Client: A phenylalanine at the very tip of the target's chain marks this site, which spreads over strands, helices and loops of a bacterial NAD(P)H-dependent oxidoreductase.

The target is: MTCFKTGNACSFDDDFNLIAPAILEADAVVYTMPVYWYSIPAQIKGVIDRIFSLVVGGKDVAGKKMGLICCCEEHNPTVMDGVRIPIERTAALLKWDMVGQVLIPGVLNEREIKKTNGCKQAAELAHKF

The starting minibinder, 63 residues long, is: MRAKRVPIIDLSSPDQGPVREEVPVFAIPVPARATPRERRLLRALHRLRERVARELARRNAAQ

In silico complex, binder last:
């Protein structure tokens, strides 16, 4: 199973080939995810890796705005470091402008998110695009 | 600062048509089999995503 043939994006039949045109055309991307095992969920990591494949294959993805929304069940916000730090680093590498982050610890469900200031932070994030 | 029109995409719906112009592209996991716990946490994340999307829609409609 090989995604890196000379000069081509991955030809494997997965969801990314359907998503890539939308990402390439977008002026902004917002990653939205929980923390799985102190890290980026595999589905999102796959998207990030394939964006990098597009860059290696010669596509220009620079100049986008981006944001991060992340929640975790544990109360210690450093649990989200394994999401936040790689996202910040890859955005910088891609020359994406990270305009803001909404990082909400200690939530298990929608009822709990309403008790935080997360919705206010989400609204503030929207204004930065 | 200019308002920007960006597509929405749902990673679990690869056969969606042309991009929607109201909000940023949101990359959010949609596991094929989610436990009830995972679904509850993802619903909280969708609440935040929806708030971003609604706020941008209000701004765009005010133009």
């Amino acid at each position: 199973m090989t995604c890196f043939k000379t000069g081509n994006a991955c030809s494997f039949d997965d969801d990314f080939n359907l998503i890539a045109p939308a990402i390439l055309e977008a002026d902004a991307v917002v990653y939205t995810m929980p923390v799985y095992w102190y890290s980026i969920p595999a589905q999102i990591k796959g998207v990030i890796d394939r964006i990098f494949s597009l860059v290696v294959g010669g596509k220009d993805v620079a100049g986008k705005k981006m944001g991060l929304i992340c929640c975790c069940e544990e109360h210690n916000p450093t649990v989200m470091d394994g999401v936040r730090i790689p996202i910040e680093r890859t955005a910088a590498l891609l020359k994406w402008d990270m305009v803001g982050q909404v990082l909400i610890p200690g939530v298990l469900n929608e009822r709990e998110i309403k008790k935080t200031n997360g919705c206010k932070q989400a609204a503030e994030l929207a204004h930065k695009f | 600062m200019r308002a920007k029109r960006v597509p929405i995409i749902d990673l679990s719906s690869p056969d969606q048509g042309p991009v929607r112009e109201e909000v940023p592209v949101f990359a959010i996991p949609v596991p094929a089999r989610a436990t009830p716990r995972e679904r509850r946490l993802l619903r909280a994340l969708h609440r935040l995503r929806e708030r971003v999307a609604r706020e941008l829609a209000r701004r765009n409609a005010a133009q």

Consultant: Everything I say about structures and binding comes from computational prediction, not measurement. Each round makes swaps in the binder and compares the result with the working design, the best so far.

Client: Is binding lower or higher after R to S at position 37 and L to S at position 48?

Consultant: Much lower, by prediction. In the binder's helix, R37 forms a salt bridge with target E73, while L48 nestles among target I69, I113, G118, C119 and A122. Serine supplies neither charge nor nonpolar bulk, and the variant cannot be placed reliably. Either loss could be responsible.

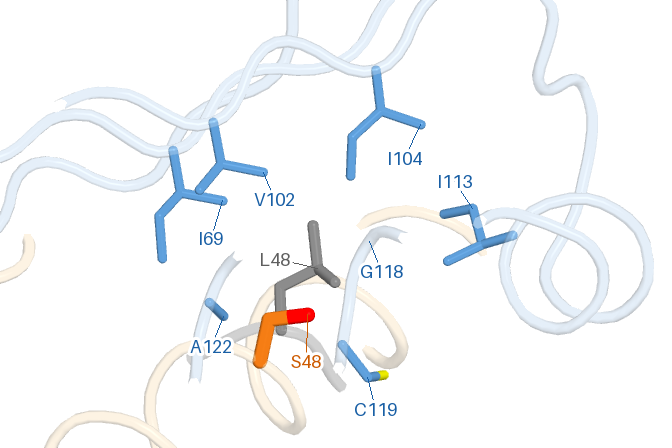
L to S at position 48, with the old side chain gray, the new one orange, and target residues including I69, I113 and A122 blue. Throughout, dashed lines are the polar contacts of just the one model drawn; the text counts only contacts that most of the models share.

Client: How does P to L at position 14 with V to A at position 25 rank?

Consultant: Level with the working design in predicted binding. Loop position 14 hardly engages the target either way. Binder V25, in the second strand, pairs its backbone with target A28 and V30; alanine loses that. The binder shifts, however, and new bonds from its R2 and R5 to target D27 may compensate.

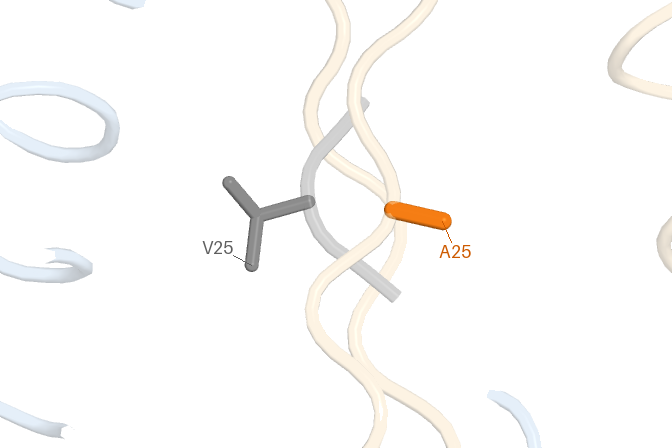
V to A at position 25, with the old binder overlaid on the new pose and no target residue near enough to draw.

Client: Any binding penalty from L to H at position 11 and F to R at position 26?

Consultant: None predicted, and no bonus either. Position 26 loses its contact with target V30. In a shifted pose, first-strand position 11 leaves target I19, pairs with the backbone of target T32 and lies against M33 and P34, possibly offsetting the loss.

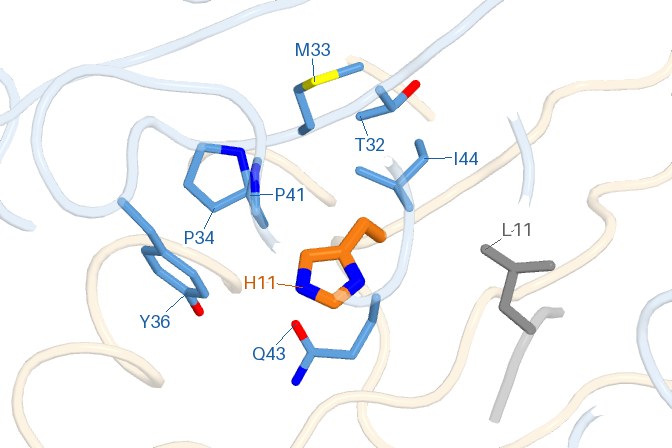
L to H at position 11 near target T32, M33 and P34, with the old binder overlaid on the new pose.

Client: Does binding fall or rise with F to R at position 26 and L to R at position 41?

Consultant: It is predicted to fall. Position 26 again lets go of target V30, while helix position 41 trades nonpolar contact with target P34 for a salt bridge to E73. That may be a poor exchange, but the pose moves too, clouding the cause.

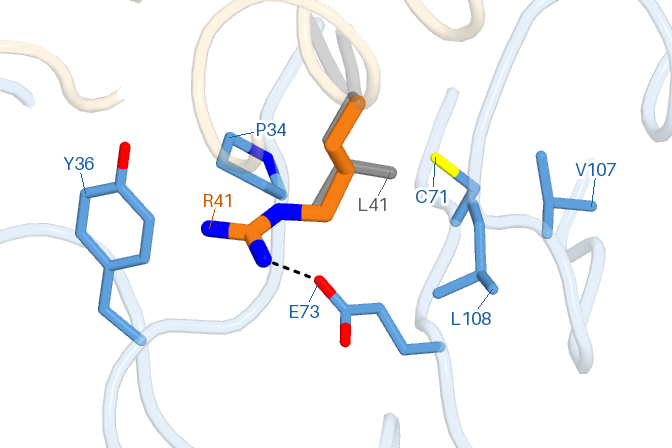
L to R at position 41, near target P34, E73 and L108.

Client: Where do L to R at position 45 and L to E at position 56 rank?

Consultant: Far below the working design, with no dependable predicted pose. Binder L45 sits against target T32, M33, P34 and I69 through C71, and binder L56 against target A126. Charges on this helix face probably suit those largely nonpolar surfaces badly.

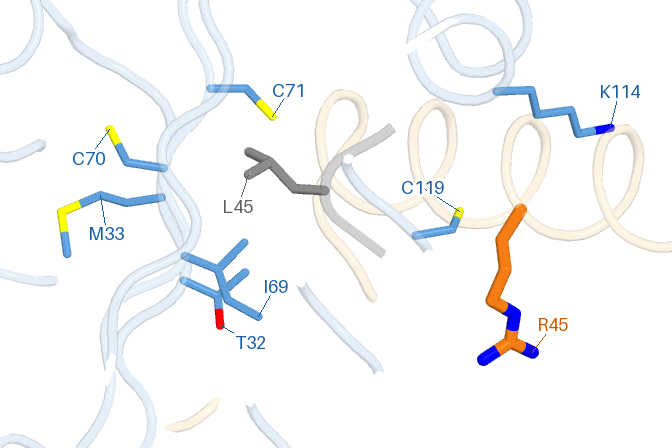
L to R at position 45, overlaid on the earlier pose, near target T32, M33 and I69.

Client: Any penalty from L to M at position 45 and L to I at position 56?

Consultant: Yes, a large predicted one, and again the placement is uncertain. Both replacements are nonpolar, so that property alone is insufficient. Leucine's shape may matter at either site: methionine is more flexible, and isoleucine branches closer to the backbone.

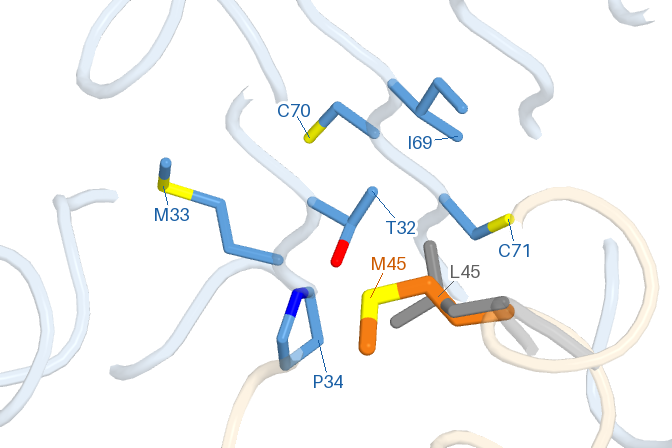
L to M at position 45, near target M33, I69 and C71.

Client: Is binding lower or higher after K to N at position 4 and V to L at position 25?

Consultant: Lower, as modelled. Position 4 has no lasting contact either way. Leucine at 25 touches target V30 but loses valine's backbone pairing and its fit against target A22 and A26. The larger side chain may push the strand out of alignment.

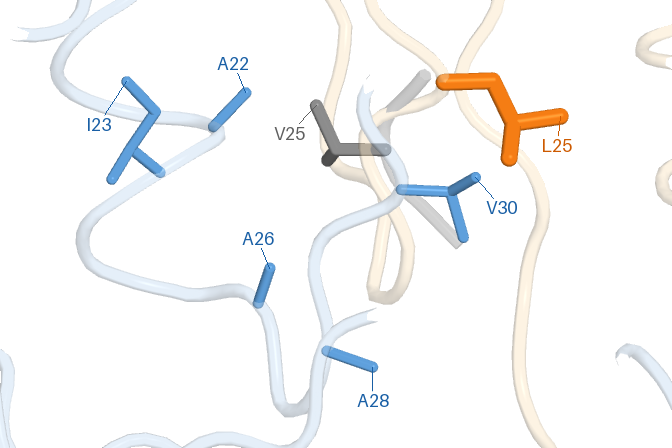
V to L at position 25, near target A22, A26 and V30.

Client: How should I rank L to N at position 11 with R to Y at position 49?

Consultant: Below the working design for predicted binding. Asparagine gives up leucine's contact with target I19, and the pose shifts. In the helix, tyrosine only grazes the target, as arginine does, so it seems to offer little in return.

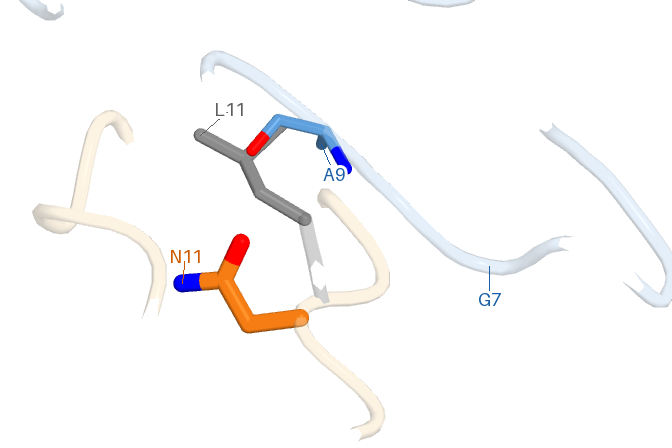
L to N at position 11 near target G7 and A9, with the old binder overlaid on the new pose.

Client: Is there a cost to V to Q at position 30 and P to Q at position 31?

Consultant: Yes, predicted binding weakens. This binder loop loses the hydrogen bond from its backbone at position 30 to target Q43, and the pose moves. Removing proline may also loosen the loop, though the two effects cannot be separated.

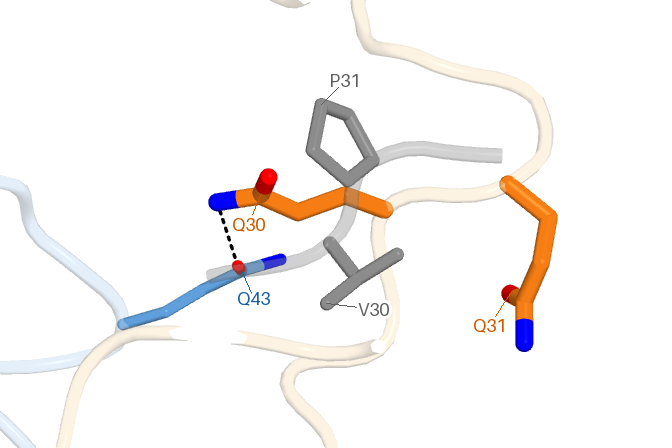
V to Q at position 30 and P to Q at position 31 near target Q43, with the old binder overlaid on the new pose.

Client: Is binding weaker or stronger with E to R at position 55 and R to L at position 59?

Consultant: Far weaker in the prediction, which settles on no trustworthy pose. Binder E55 hydrogen-bonds to target H127, and binder R59 to the backbone of the target's terminal F129. Reversing one charge and removing the other plausibly releases this end of the helix.

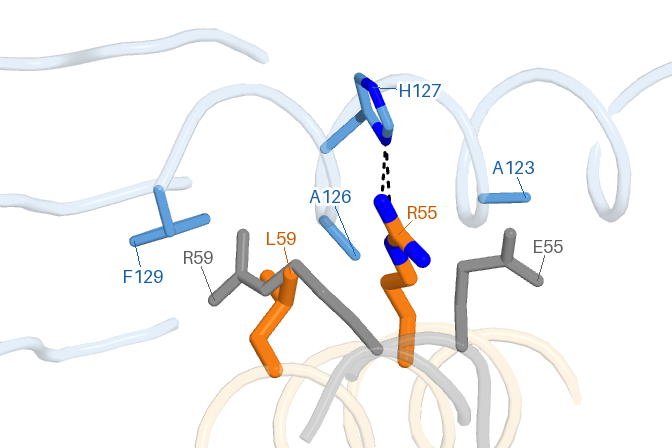
E to R at position 55 and R to L at position 59, near target A126, H127 and F129.

Client: Where does P to V at position 7 with V to L at position 52 stand?

Consultant: Above the working design in predicted binding, so both swaps carry forward. Proline at 7 makes no stable contact and lacks a backbone NH. Valine pairs with target A28 and V30 and rests on A22 and A26, so the first strand takes over the second's place. In the helix, valine at 52 meets target A122 and A126, whereas the longer leucine reaches V30, I69, L125 and A126. Either change could supply the gain.

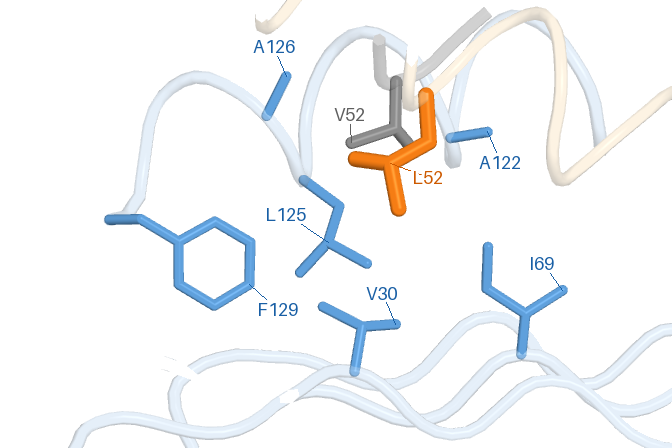
V to L at position 52, near target V30, I69, L125 and A126.

Client: Any penalty from P to D at position 29 and R to F at position 59?

Consultant: None expected, nor any bonus. Second-strand position 29 now only skims the target with either residue. Phenylalanine loses arginine's hydrogen bonds to the backbone of target A126 and F129, suggesting that they are dispensable in this design.

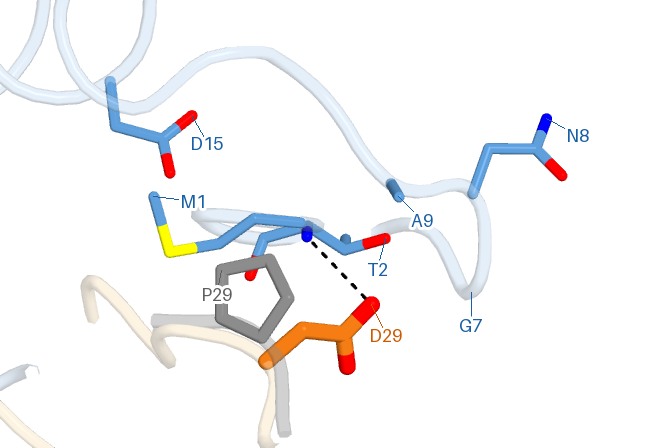
P to D at position 29, near target M1, T2 and A9.

Client: Is binding lower or higher after V to P at position 7 and R to T at position 51?

Consultant: Lower, as computed. Threonine keeps the helix's contacts with target C119, A122 and A123. Proline loses the pairing with target A28 and V30, and binder R5 loses its backbone bonds too. That points toward position 7, without isolating it.

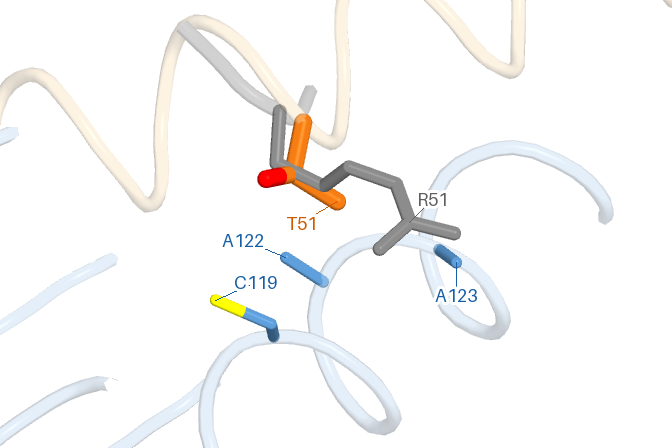
R to T at position 51, near target C119, A122 and A123.

Client: How do K to A at position 4 and L to F at position 48 rank?

Consultant: Level with the working design, by prediction. Alanine stays against target D27 and adds F129. Phenylalanine keeps target I69, G118 and C119 while exchanging I113 for I104, so this pocket appears to accept a larger nonpolar group.

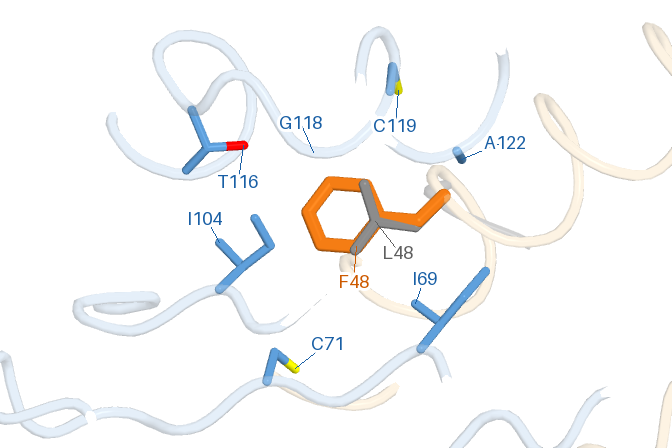
L to F at position 48, near target I69, I104 and C119.

Client: Do L to A at position 11 and L to F at position 41 carry a penalty?

Consultant: No, and no predicted bonus. Alanine touches less of the target but pairs with the backbone of its T32. Phenylalanine spreads from target P34 onto C71, C72, E73 and V107. The changes may cancel, or both may matter little.

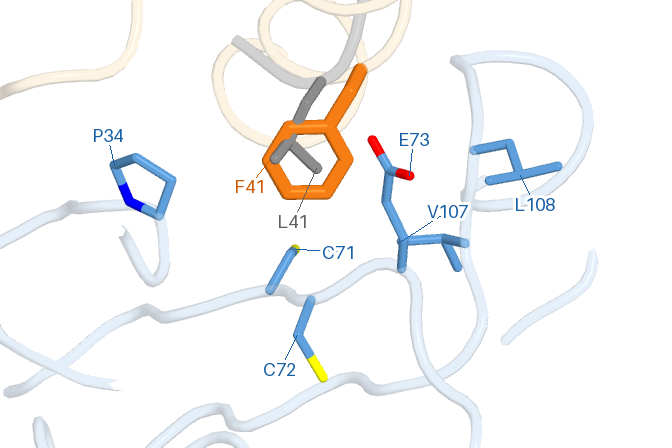
L to F at position 41, near target P34, C71 and V107.

Client: Does binding fall or rise with D to H at position 10 and A to N at position 27?

Consultant: It is predicted to rise greatly, and both swaps join the working design. First-strand position 10 hydrogen-bonds to target T32 before and after, while second-strand position 27 holds no lasting contact with either residue. Elsewhere, binder M1 gains a bond to target K65, and binder A3 meets target D27 and F129, while some strand contacts disappear. Removing aspartate's charge might help, but the contacts do not explain so large a gain.

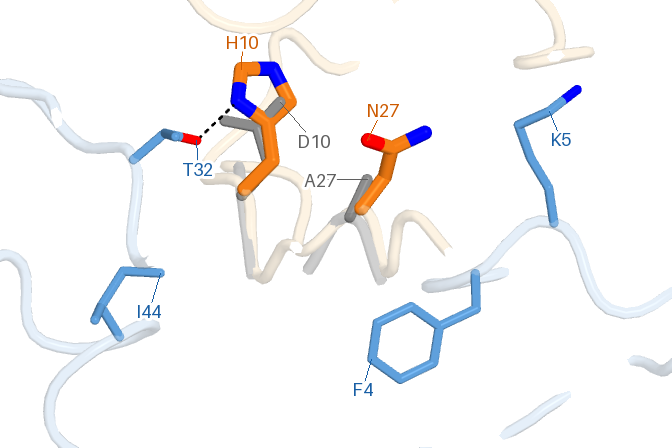
D to H at position 10 and A to N at position 27, with target F4, K5, T32 and I44.

Client: How should V to I at position 23 with R to Q at position 40 be ranked?

Consultant: Even with the working design in modelled binding. Loop position 23 stays disengaged, and glutamine in the helix leans on target N109 as arginine does, so that contact seems not to need a charge.

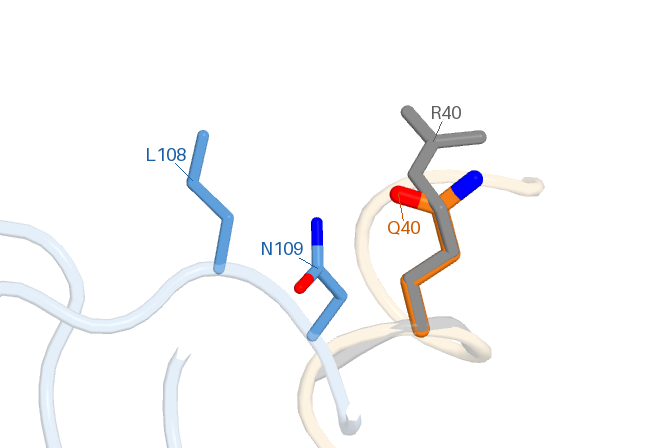
R to Q at position 40, near target L108 and N109.

Client: Any penalty from V to S at position 19 and L to F at position 45?

Consultant: Yes, a predicted penalty. Loop position 19 has no persistent contact either way. Phenylalanine adds target P34, I69 and C70 to leucine's contacts, but binder A44 and R47 lose target I113. The ring may be too bulky for the helix to seat well.

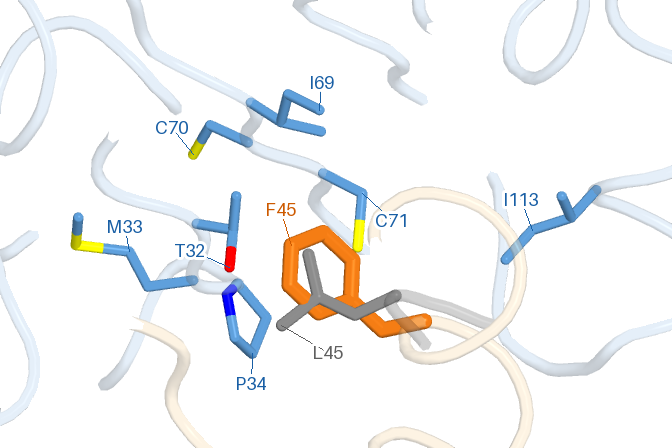
L to F at position 45, near target P34, I69 and I113.

Client: Is binding lower or higher after I to L at position 28 and L to I at position 52?

Consultant: Neither; the prediction is essentially unchanged. Second-strand position 28 keeps target Q43 and adds I44. Isoleucine at 52 keeps leucine's partners and adds target A122. Similar size and chemistry probably make these swaps easy to absorb.

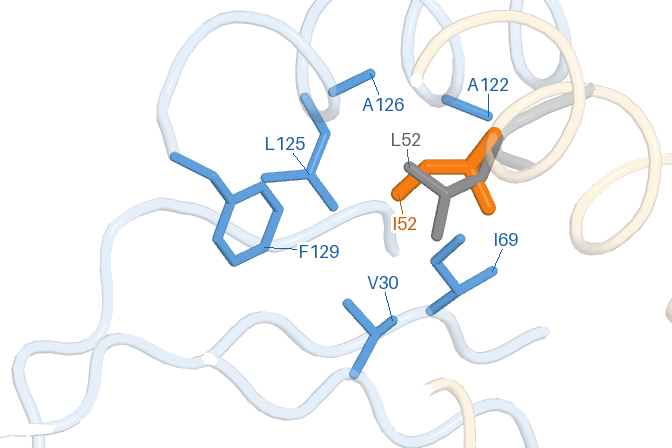
L to I at position 52, near target V30, I69 and L125.

Client: Which design comes out best overall?

Consultant: The one carrying P to V at position 7, D to H at position 10, A to N at position 27 and V to L at position 52. It is predicted to bind far better than the start, with a confidently modelled interface.

Its sequence is: MRAKRVVIIHLSSPDQGPVREEVPVFNIPVPARATPRERRLLRALHRLRERLARELARRNAAQ

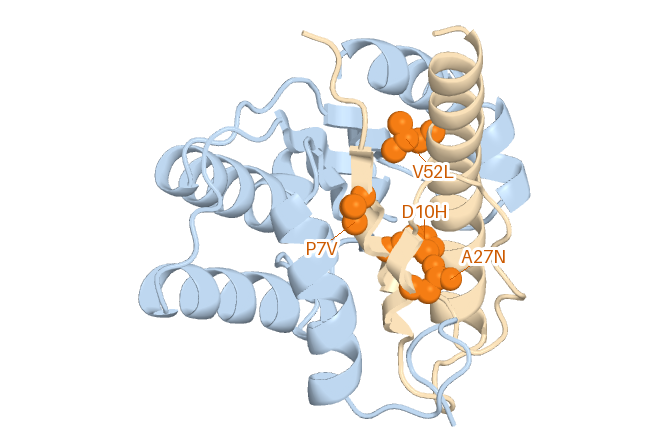
The whole final complex, with the target pale blue, the binder pale orange and side chains that differ from the start as orange spheres.

Client: So what does this target want from a binder?

Consultant: The predictions favor a strand paired along target D27 to T32, with a helix packed alongside. On the binder's strand, R5 forms a salt bridge with target E25, while V7, I9 and L11 combine backbone pairing with nonpolar contact, though position 11 tolerates some variety. Binder H10 and N27 are favored as a pair, for unclear reasons.

On the binder's helix, they favor leucine at 45 and sizeable nonpolar residues at 41, 48 and 52, covering target P34, C71, I69 and L125. Polar contacts flank that face, from binder R37 to target E73 and from binder E55 to target H127.

Since every swap has a partner, the warnings are inferences: avoid proline at 7, serine at 48, replacing the leucines at 45 and 56, and reversing the charge at 55. Extra contacts alone do not ensure better predicted binding.